Target, the probable FK506-binding protein of Corynebacterium glutamicum: MEKPQIELPVGPAPEDLVISDIIVGEGAEARPGGEVEVHYVGVDFETGEEFDSSWDRGQTSQFPLNGLIAGWQEGIPGMKVGGRRQLTIPPEAAYGPEGSGHPLSGRTLVFIIDLISA

Starting antibody Fv, with heavy and light chains each numbered sequentially: VH: QVELVQSGAEVKKPGESLKISCKGSGYAFTTYLIGWVRQAPGKGLEWMGIILPGLGRTRYSPSFQGQVTISADKSISTAYLQWSSLKASDTAMYYCARHGLILRPSTLMYWGQGTLVTVSS VL: DIALTQPASVSGSPGQSITISCTGTSSDIGGDLYISWYQQHPGKAPKLMIYEDSKRPSGVSNRFSGSKSGNTASLTISGLQAEDEADYYCSSQKHYSADIVFGGGTKLTVL

The two are predicted to dock like this:
Amino acid sequence: MEKPQIELPVGPAPEDLVISDIIVGEGAEARPGGEVEVHYVGVDFETGEEFDSSWDRGQTSQFPLNGLIAGWQEGIPGMKVGGRRQLTIPPEAAYGPEGSGHPLSGRTLVFIIDLISA
Amino acid sequence: QVELVQSGAEVKKPGESLKISCKGSGYAFTTYLIGWVRQAPGKGLEWMGIILPGLGRTRYSPSFQGQVTISADKSISTAYLQWSSLKASDTAMYYCARHGLILRPSTLMYWGQGTLVTVSS
Amino acid sequence: DIALTQPASVSGSPGQSITISCTGTSSDIGGDLYISWYQQHPGKAPKLMIYEDSKRPSGVSNRFSGSKSGNTASLTISGLQAEDEADYYCSSQKHYSADIVFGGGTKLTVL
Repeated sequence: MEKPQIELPVGPAPEDLVISDIIVGEGAEARPGGEVEVHYVGVDFETGEEFDSSWDRGQTSQFPLNGLIAGWQEGIPGMKVGGRRQLTIPPEAAYGPEGSGHPLSGRTLVFIIDLISA
Repeated sequence: QVELVQSGAEVKKPGESLKISCKGSGYAFTTYLIGWVRQAPGKGLEWMGIILPGLGRTRYSPSFQGQVTISADKSISTAYLQWSSLKASDTAMYYCARHGLILRPSTLMYWGQGTLVTVSS
Repeated sequence: DIALTQPASVSGSPGQSITISCTGTSSDIGGDLYISWYQQHPGKAPKLMIYEDSKRPSGVSNRFSGSKSGNTASLTISGLQAEDEADYYCSSQKHYSADIVFGGGTKLTVL
């Protein structure tokens, strides 16, 4: 698989987490609180600016879901290996409202995530 | 192995500018926040602020907002701390440290060796 | 502008257990704050000893333990050794925040 081009959703930022499957996988299912291996790209919903990408590093990333932002903890379980999923994550499921102590506080984030192993 | 290697000690006069560096290696540079910590001679640790290297977005401690500039060049995995006009009270050891993942902020596990900045007339 | 208070110094003899306290200036640091502890030997960068109140990084001796109750966090060092003589800093951080507040530091002397 290759790095996706993110097409930003048209219209206002959603109030809640939006989960959209681009490719439904056939392999093992990611479980709540599990460890996942992914390729991903993350952008700012409003500006389209990419802030991180495993694709540009040429290497997958492995994360325990526990302790990640709420949008990942809620949005990744149920994905199956081989799948590609878009998460549109409002601030309350990411880094909180403006002023909450993170460079991305107050931002709606868009991730496209490929599940490589679970 | 994760390493943060800082630029060498500096001796400056008040009013001069300065830019010190922190080069990260052994990890995915844009996946982690990079922060700066000041320690004046004989004093405690003071958190100064951080940068999101992928966008160059920063956040400063209120005590340091407007006093310094934090920046990064992700193409060479390097973060910077910069003064436009040094004061004698800027004399301190400056550490860079790697914060947690962008996706999971955490505490400062990896530290640079420190850069001593001495500002005297 | 200090949010975390530590004693200026503590001392102990080899083999003893000692505890360093870290007390919030508000009524409760137990809310959504994580407490970490750093050890700093003279002339060296700080080293993370405890994170998320009580977790030890890989490579940190189990002689070091952390706890938090009410408005006070504690670092306990058991089986005190000469190389434990150092400055110790607590810090606080909200769960989602990158903002860090350090305590004033405690000098541990091993007699």

Every structure and binding outcome here comes from computation, not measurement.

## Round 1: light 29

Light Ile29, in CDR-L1, makes no steady target contact. Does changing isoleucine 29 to methionine favour binding or disfavour it?

Prediction: Neither, it seems. Methionine also stays clear of the target, which probably explains the tie. The starting design remains the parent, the best so far, on which edits are made.

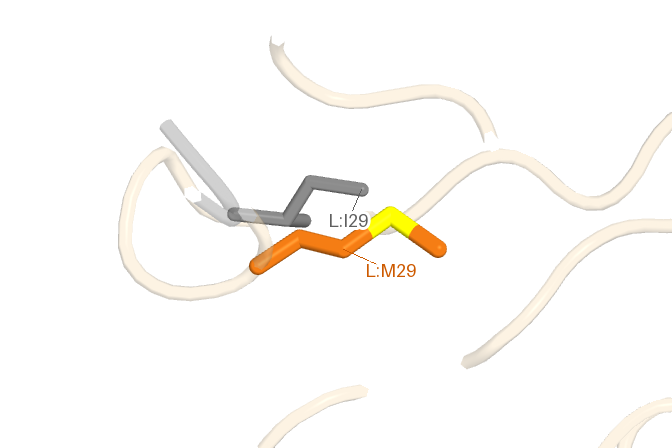
Light isoleucine 29 to methionine, old side chain gray and new orange, with no target residue (blue in other close-ups) near enough to draw. Dashes in these pictures mark polar contacts in a single prediction; the text follows the consensus of the predictions, so the two can differ.

## Round 2: light 99

Light Asp99, in CDR-L3, rests against target Gly101. True or false: changing aspartate 99 to asparagine would cost some binding.

Prediction: False; modelled binding is retained. Asparagine only grazes target Gly101, suggesting that neither the charge nor the closer contact is essential. The parent stays.

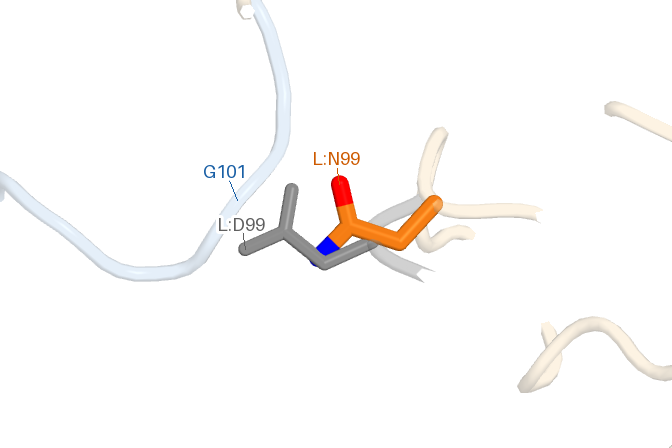
Light aspartate 99 to asparagine, beside target Gly101.

## Round 3: heavy 59

Heavy Arg59, in CDR-H2, lies against target loop residues Gly101 and His102. Does changing arginine 59 to leucine improve binding, or is it a liability?

Prediction: It improves computed binding, and the edit is carried forward. Leucine touches the same residues, so local contacts do not explain the gain. Elsewhere, heavy Thr31, Tyr32 and Leu101 settle against target Arg57, which may contribute.

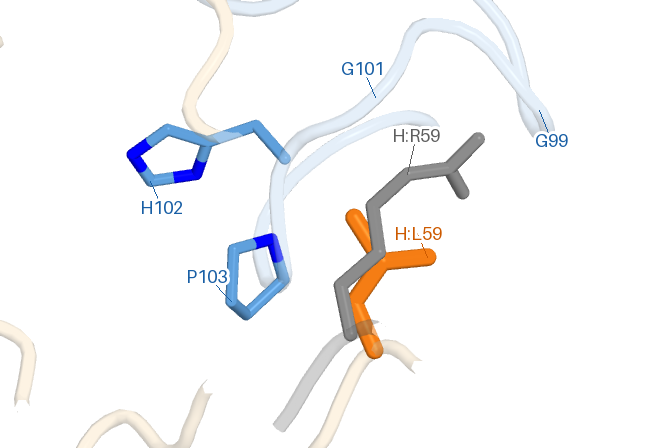
Heavy arginine 59 to leucine, near target Gly101, His102 and Pro103.

## Round 4: heavy 31

Heavy Thr31, in CDR-H1, touches target Arg57. Should changing threonine 31 to serine be considered a downgrade?

Prediction: No, essentially a lateral move, and the parent stays. Serine hydrogen-bonds to target Asp52 and Arg57, but heavy Tyr32 and Leu101 lose contact with that arginine, perhaps cancelling the benefit.

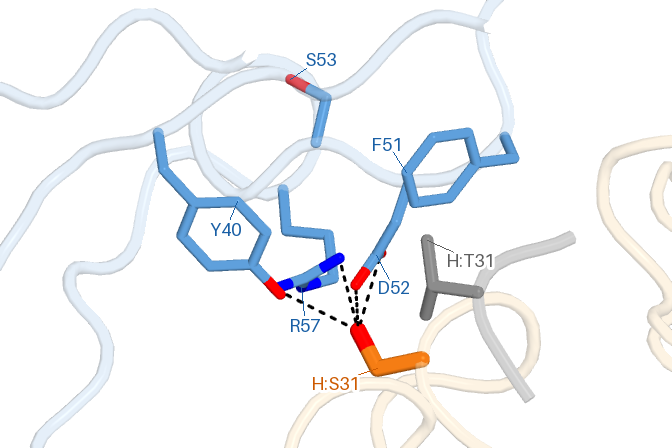
Heavy threonine 31 to serine, near target Asp52, Ser53 and Arg57.

## Round 5: heavy 32

Heavy Tyr32 leans on Arg57 in a target helix. Would skipping the edit of tyrosine 32 to aspartate mean missing a better binder?

Prediction: No, drop it; predicted binding declines. Despite its complementary charge, aspartate finds no steady target contact. It is probably too short to reach the arginine as the ring does.

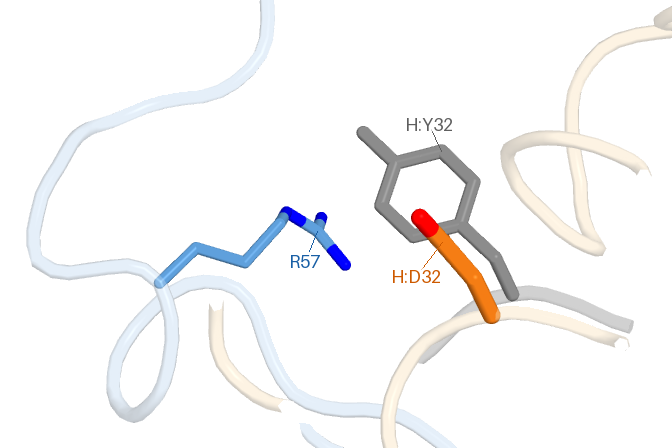
Heavy tyrosine 32 to aspartate, with target Arg57.

## Round 6: heavy 103

Heavy Leu103, in CDR-H3, occupies a pocket of target Tyr40, Phe63, Ile69, Trp72 and Phe111. Weaker or stronger: the binder after changing leucine 103 to methionine?

Prediction: Probably weaker, as modelled, so leucine stays. Methionine gains backbone hydrogen bonds to target Ile69 and Tyr95 but loses Tyr40 and Phe111. Its flexible, unbranched chain may fit these aromatic walls less well.

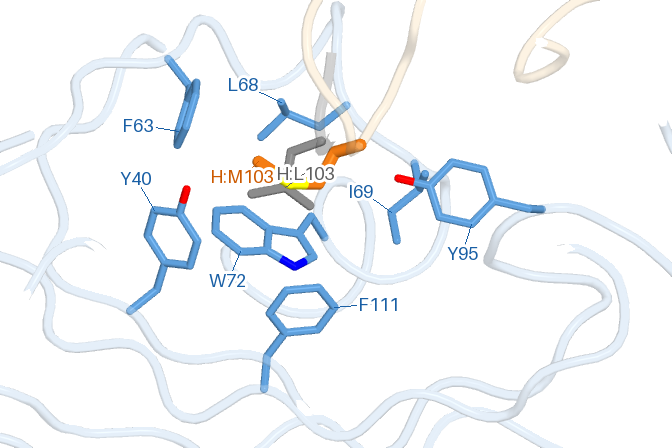
Heavy leucine 103 to methionine, among target Tyr40, Phe63, Ile69 and Trp72.

## Round 7: heavy 55 and 105, light 99

Heavy Leu55 touches target Glu49 and Phe51, heavy Pro105 grazes target His102, and light Asp99 shares a backbone hydrogen bond with target Gly101. Does changing heavy leucine 55 to phenylalanine, heavy proline 105 to asparagine and light aspartate 99 to asparagine favour binding or disfavour it?

Prediction: The set disfavours modelled binding and is dropped. Heavy Phe55 leaves target Phe51 for Asp44, Leu104 and Arg107, heavy Asn105 skims target Gly67, and light Asn99 loses the backbone bond. Losing proline's rigidity might matter, but no single edit can be blamed.

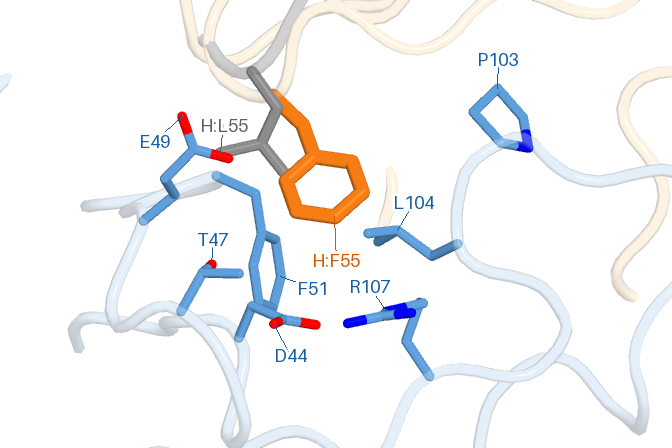
Heavy leucine 55 to phenylalanine, near target Asp44, Glu49, Phe51 and Arg107.

## Round 8: heavy 101 and 103, light 96

Heavy Leu101 touches target Arg57 and Phe63, and heavy Leu103 fills the pocket. Light Tyr96 lies along target Gly67 to Ile69, hydrogen-bonding to Gln73 and the Leu68 backbone. True or false: changing heavy leucine 101 to glutamine, heavy leucine 103 to valine and light tyrosine 96 to threonine would cost binding.

Prediction: False; computed binding is retained, and the parent stays. All three lose contacts, though valine still reaches target Tyr40, Phe63 and Phe111. New hydrogen bonds from heavy Arg57 and Arg104 to the target backbone may compensate.

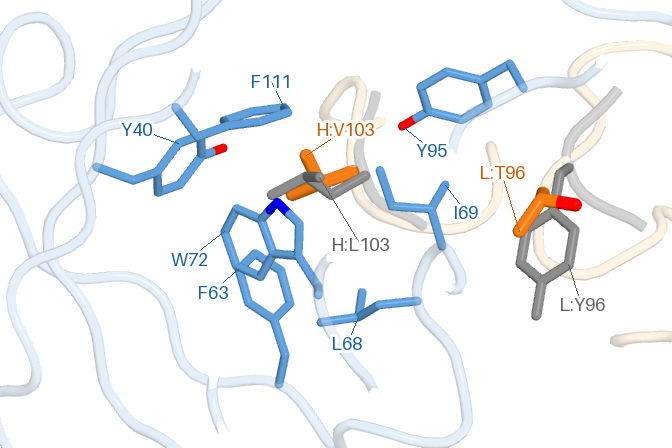
Heavy leucine 103 to valine and light tyrosine 96 to threonine, near target Tyr40, Phe63, Ile69 and Tyr95.

## Round 9: heavy 59 and 103, light 98

Heavy Leu59 touches target Gly101 and His102, heavy Leu103 sits in the pocket, and light Ala98 pairs backbones with target Gly101. Does changing heavy leucine 59 to tyrosine, heavy leucine 103 to histidine and light alanine 98 to threonine improve binding, or is it a liability?

Prediction: It is a predicted liability and is dropped. Heavy Tyr59 and light Thr98 both reach target Pro103. Heavy His103 hydrogen-bonds to target Tyr95 but loses Phe63 and Ile69. A polar ring may suit this greasy pocket poorly, though its effect is not isolated.

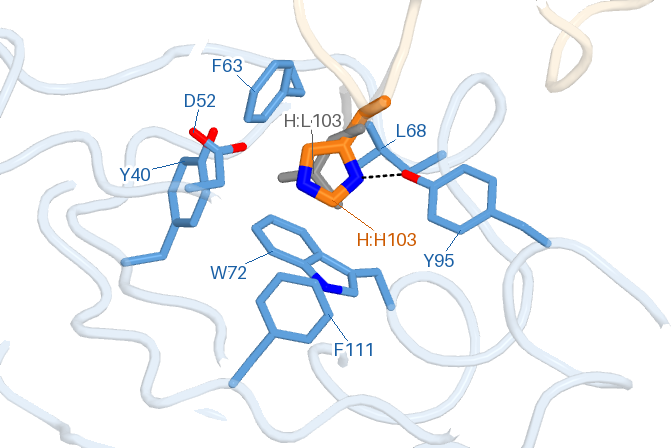
Heavy leucine 103 to histidine, among target Tyr40, Phe63, Trp72 and Tyr95.

## Round 10: heavy 101

Heavy Leu101, in CDR-H3, rests against target Arg57 and Phe63. Should changing leucine 101 to glutamate be considered a downgrade?

Prediction: No, a computed upgrade, and it becomes the parent. Glutamate keeps both contacts, adding a salt bridge to target Arg57 and a hydrogen bond to Ser61. Its carboxylate likely satisfies polar neighbours that leucine cannot.

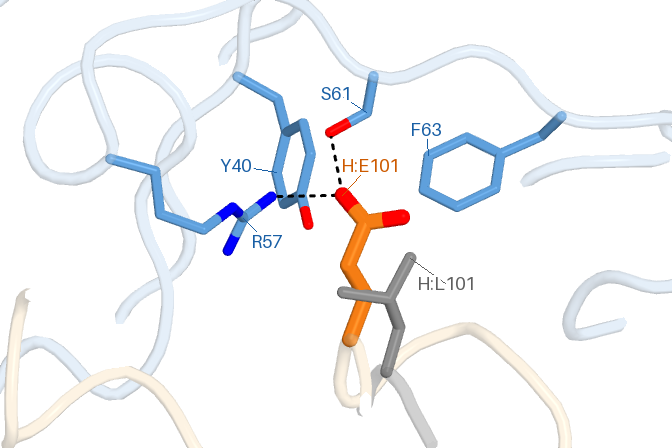
Heavy leucine 101 to glutamate, near target Arg57, Ser61 and Phe63.

## Round 11: heavy 59

Heavy Leu59 now touches target Gly101 and Pro103. Would skipping the edit of leucine 59 to arginine mean missing a better binder?

Prediction: No, it is expected to bind about the same, so the parent stays. Arginine touches the same residues. Leucine's earlier advantage apparently depends on the surrounding design.

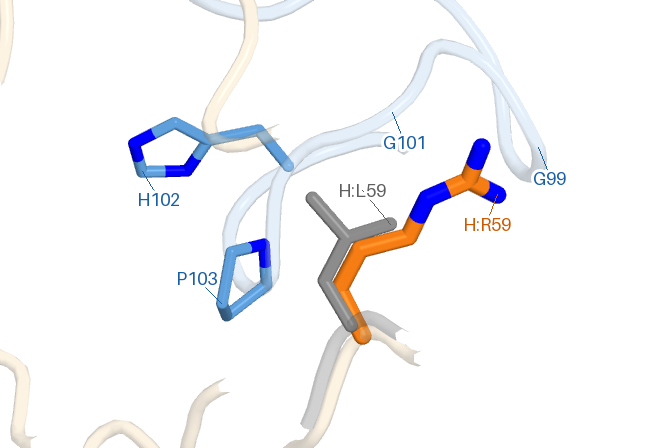
Heavy leucine 59 to arginine, near target Gly101, His102 and Pro103.

## Round 12: heavy 31, light 95 and 96

Heavy Thr31 touches target Asp52 and Ser53, light His95 meets target Gly67, and light Tyr96 hydrogen-bonds to target Leu68 and Gln73. Weaker or stronger: the binder after changing heavy threonine 31 to serine, light histidine 95 to lysine and light tyrosine 96 to phenylalanine?

Prediction: Neither, as modelled, and the parent stays. Serine makes only glancing contact, while lysine hydrogen-bonds to the target Asn66 backbone. Phenylalanine loses tyrosine's bonds but spreads onto target Gly67 and Tyr95, possibly an even trade.

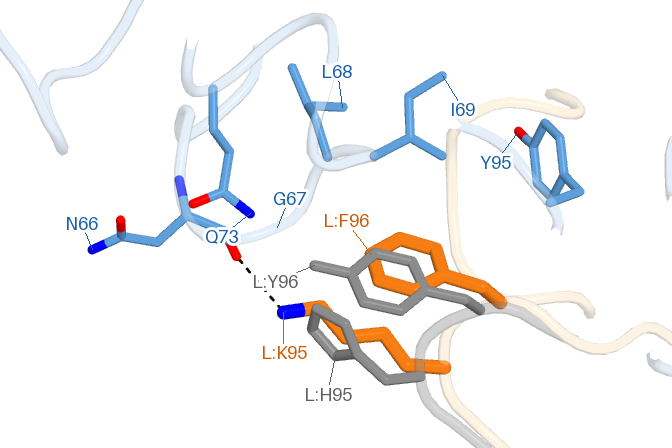
Light tyrosine 96 to phenylalanine and histidine 95 to lysine, near target Asn66, Gly67, Leu68 and Gln73.

## Round 13: heavy 103

Heavy Leu103 now contacts target Tyr40, Phe63 and Trp72. Does changing leucine 103 to tyrosine favour binding or disfavour it?

Prediction: Neither, it seems, so leucine stays. Tyrosine trades target Trp72 for Leu68 and a hydrogen bond to Ser61. Heavy Glu101 loses its own bond to that serine and its salt bridge, perhaps offsetting any gain.

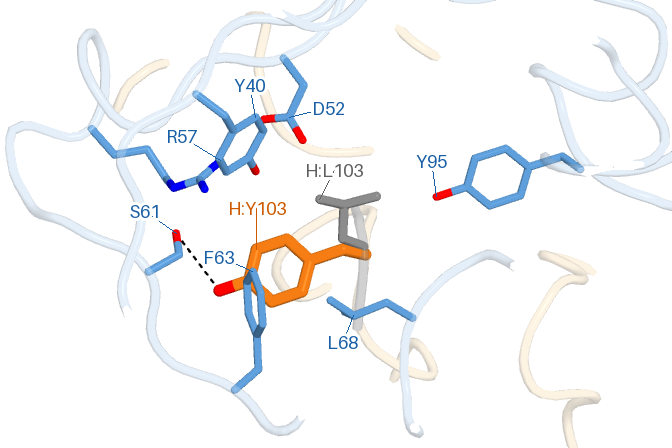
Heavy leucine 103 to tyrosine, near target Tyr40, Ser61, Phe63 and Leu68.

## Round 14: heavy 103

Heavy Leu103 has the same aromatic neighbours. True or false: changing leucine 103 to phenylalanine would cost binding.

Prediction: True, modelled binding falls, and the edit is dropped. Phenylalanine adds target Leu68, Ile69 and Phe111, while heavy Glu101 loses target Phe63. The contacts do not readily explain the decline; touching more need not mean fitting better.

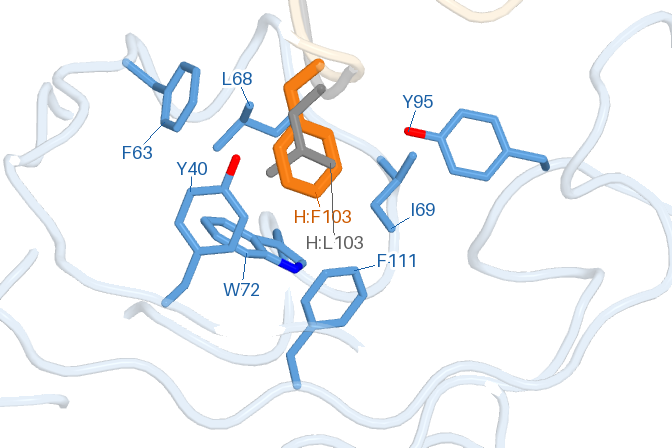
Heavy leucine 103 to phenylalanine, among target Tyr40, Phe63, Trp72 and Phe111.

## Round 15: heavy 54, light 95 and 96

Heavy Gly54 grazes target Glu49 and Glu50, while light His95 and Tyr96 cover target Gly67 to Ile69. Does changing heavy glycine 54 to arginine, light histidine 95 to isoleucine and light tyrosine 96 to valine improve binding, or is it a liability?

Prediction: Neither; it is computed as neutral, and the parent stays. Arginine forms salt bridges with target Glu50 and Asp56 but approaches the like-charged Lys3. Isoleucine keeps target Gly67, and valine loses tyrosine's hydrogen bonds. Gains and losses may balance.

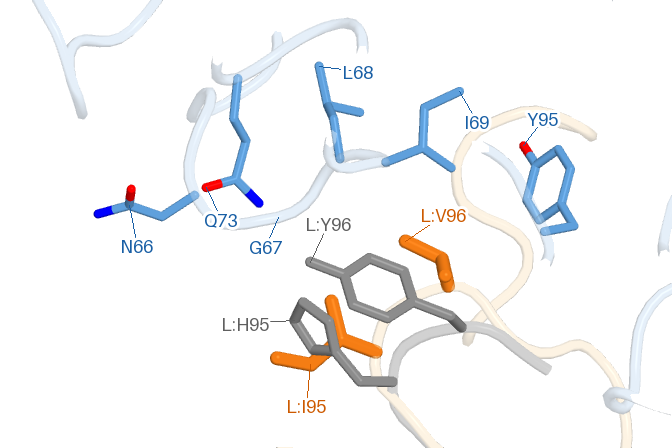
Light tyrosine 96 to valine and histidine 95 to isoleucine, near target Gly67, Leu68 and Ile69.

## Round 16: heavy 59, light 95 and 96

Heavy Leu59 touches target Gly101 and Pro103, light His95 meets target Gly67, and light Tyr96 engages target Leu68, Ile69 and Gln73. Is changing heavy leucine 59 to arginine, light histidine 95 to leucine and light tyrosine 96 to histidine a downgrade?

Prediction: No, a slight predicted upgrade, and all three are carried forward. Arginine and leucine keep their predecessors' contacts. Light His96 retains the bond to the target Leu68 backbone, losing Gln73 but reaching Tyr95. The heavy edit alone is neutral in round 11, so the light pair may contribute, though neither is isolated.

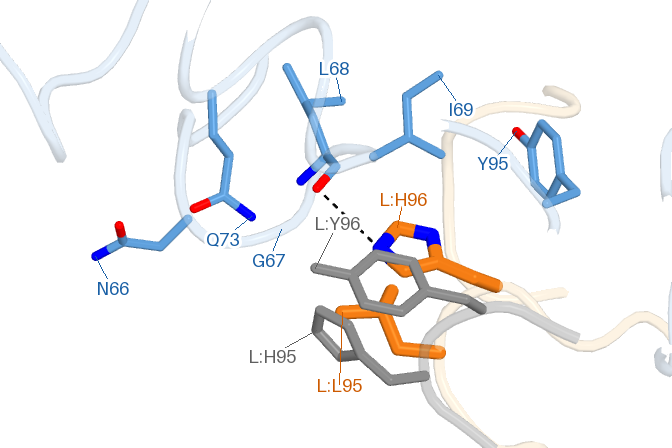
Light tyrosine 96 to histidine and histidine 95 to leucine, near target Gly67, Leu68 and Tyr95.

## Round 17: heavy 103

In this parent, heavy Leu103 still touches target Tyr40, Phe63 and Trp72. Would skipping the edit of leucine 103 to tyrosine mean missing a better binder?

Prediction: No, drop it; predicted binding declines sharply. Tyrosine adds target Asp52 and Phe111, without round 13's bond to Ser61. Heavy Arg104 loses its bond to target Gln62, and light His96 shifts its bond from target Leu68 to Gly67. In this setting, the larger side chain may displace neighbouring loops.

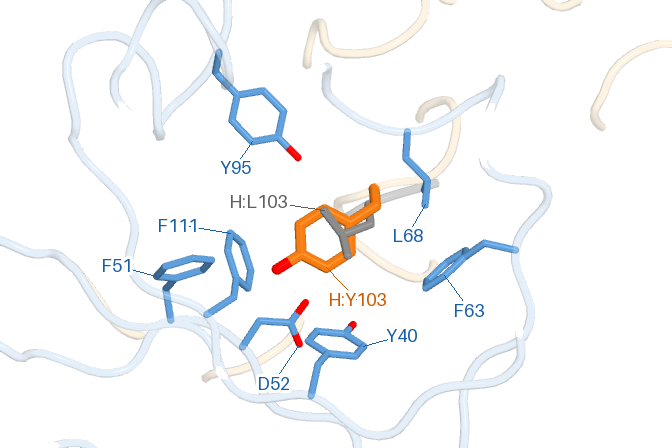
Heavy leucine 103 to tyrosine, near target Tyr40, Asp52, Phe63 and Phe111.

## What the predictions favour

The best design, from round 16, is predicted to bind far better than the start, with a confidently modelled interface: VH: QVELVQSGAEVKKPGESLKISCKGSGYAFTTYLIGWVRQAPGKGLEWMGIILPGLGRTRYSPSFQGQVTISADKSISTAYLQWSSLKASDTAMYYCARHGEILRPSTLMYWGQGTLVTVSS VL: DIALTQPASVSGSPGQSITISCTGTSSDIGGDLYISWYQQHPGKAPKLMIYEDSKRPSGVSNRFSGSKSGNTASLTISGLQAEDEADYYCSSQKLHSADIVFGGGTKLTVL

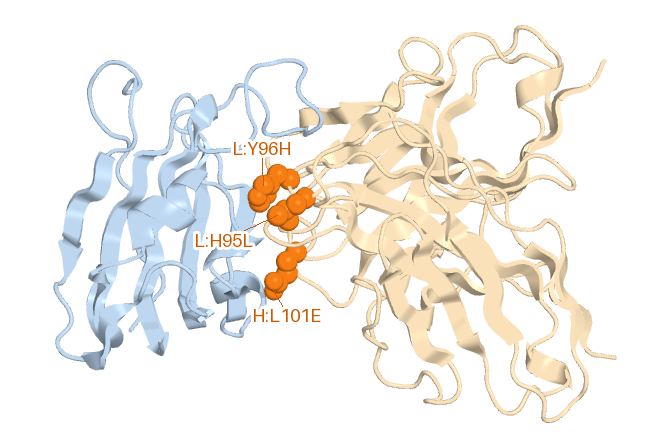
The final complex, target pale blue and binder pale orange, with the changed side chains (heavy Glu101, light Leu95 and light His96) as orange spheres.

The predictions favour a medium-sized aliphatic side chain at heavy 103, where nothing tried beats leucine in the aromatic pocket, and glutamate at heavy 101, facing target Arg57 and Ser61. Heavy Tyr32 rests on that same arginine, while nonpolar heavy Leu52, Leu55 and Ile102 cover target Phe51.

Light 95 and 96 appear tolerant, with a slight edge for leucine and histidine alongside heavy Arg59. Light Ser97 and Ala98 hold the target Gly101 backbone through hydrogen bonds.

The predictions argue against aspartate at heavy 32 and against phenylalanine, probably methionine and possibly histidine at heavy 103. Tyrosine there is risky too, being neutral in one parent and far worse in another.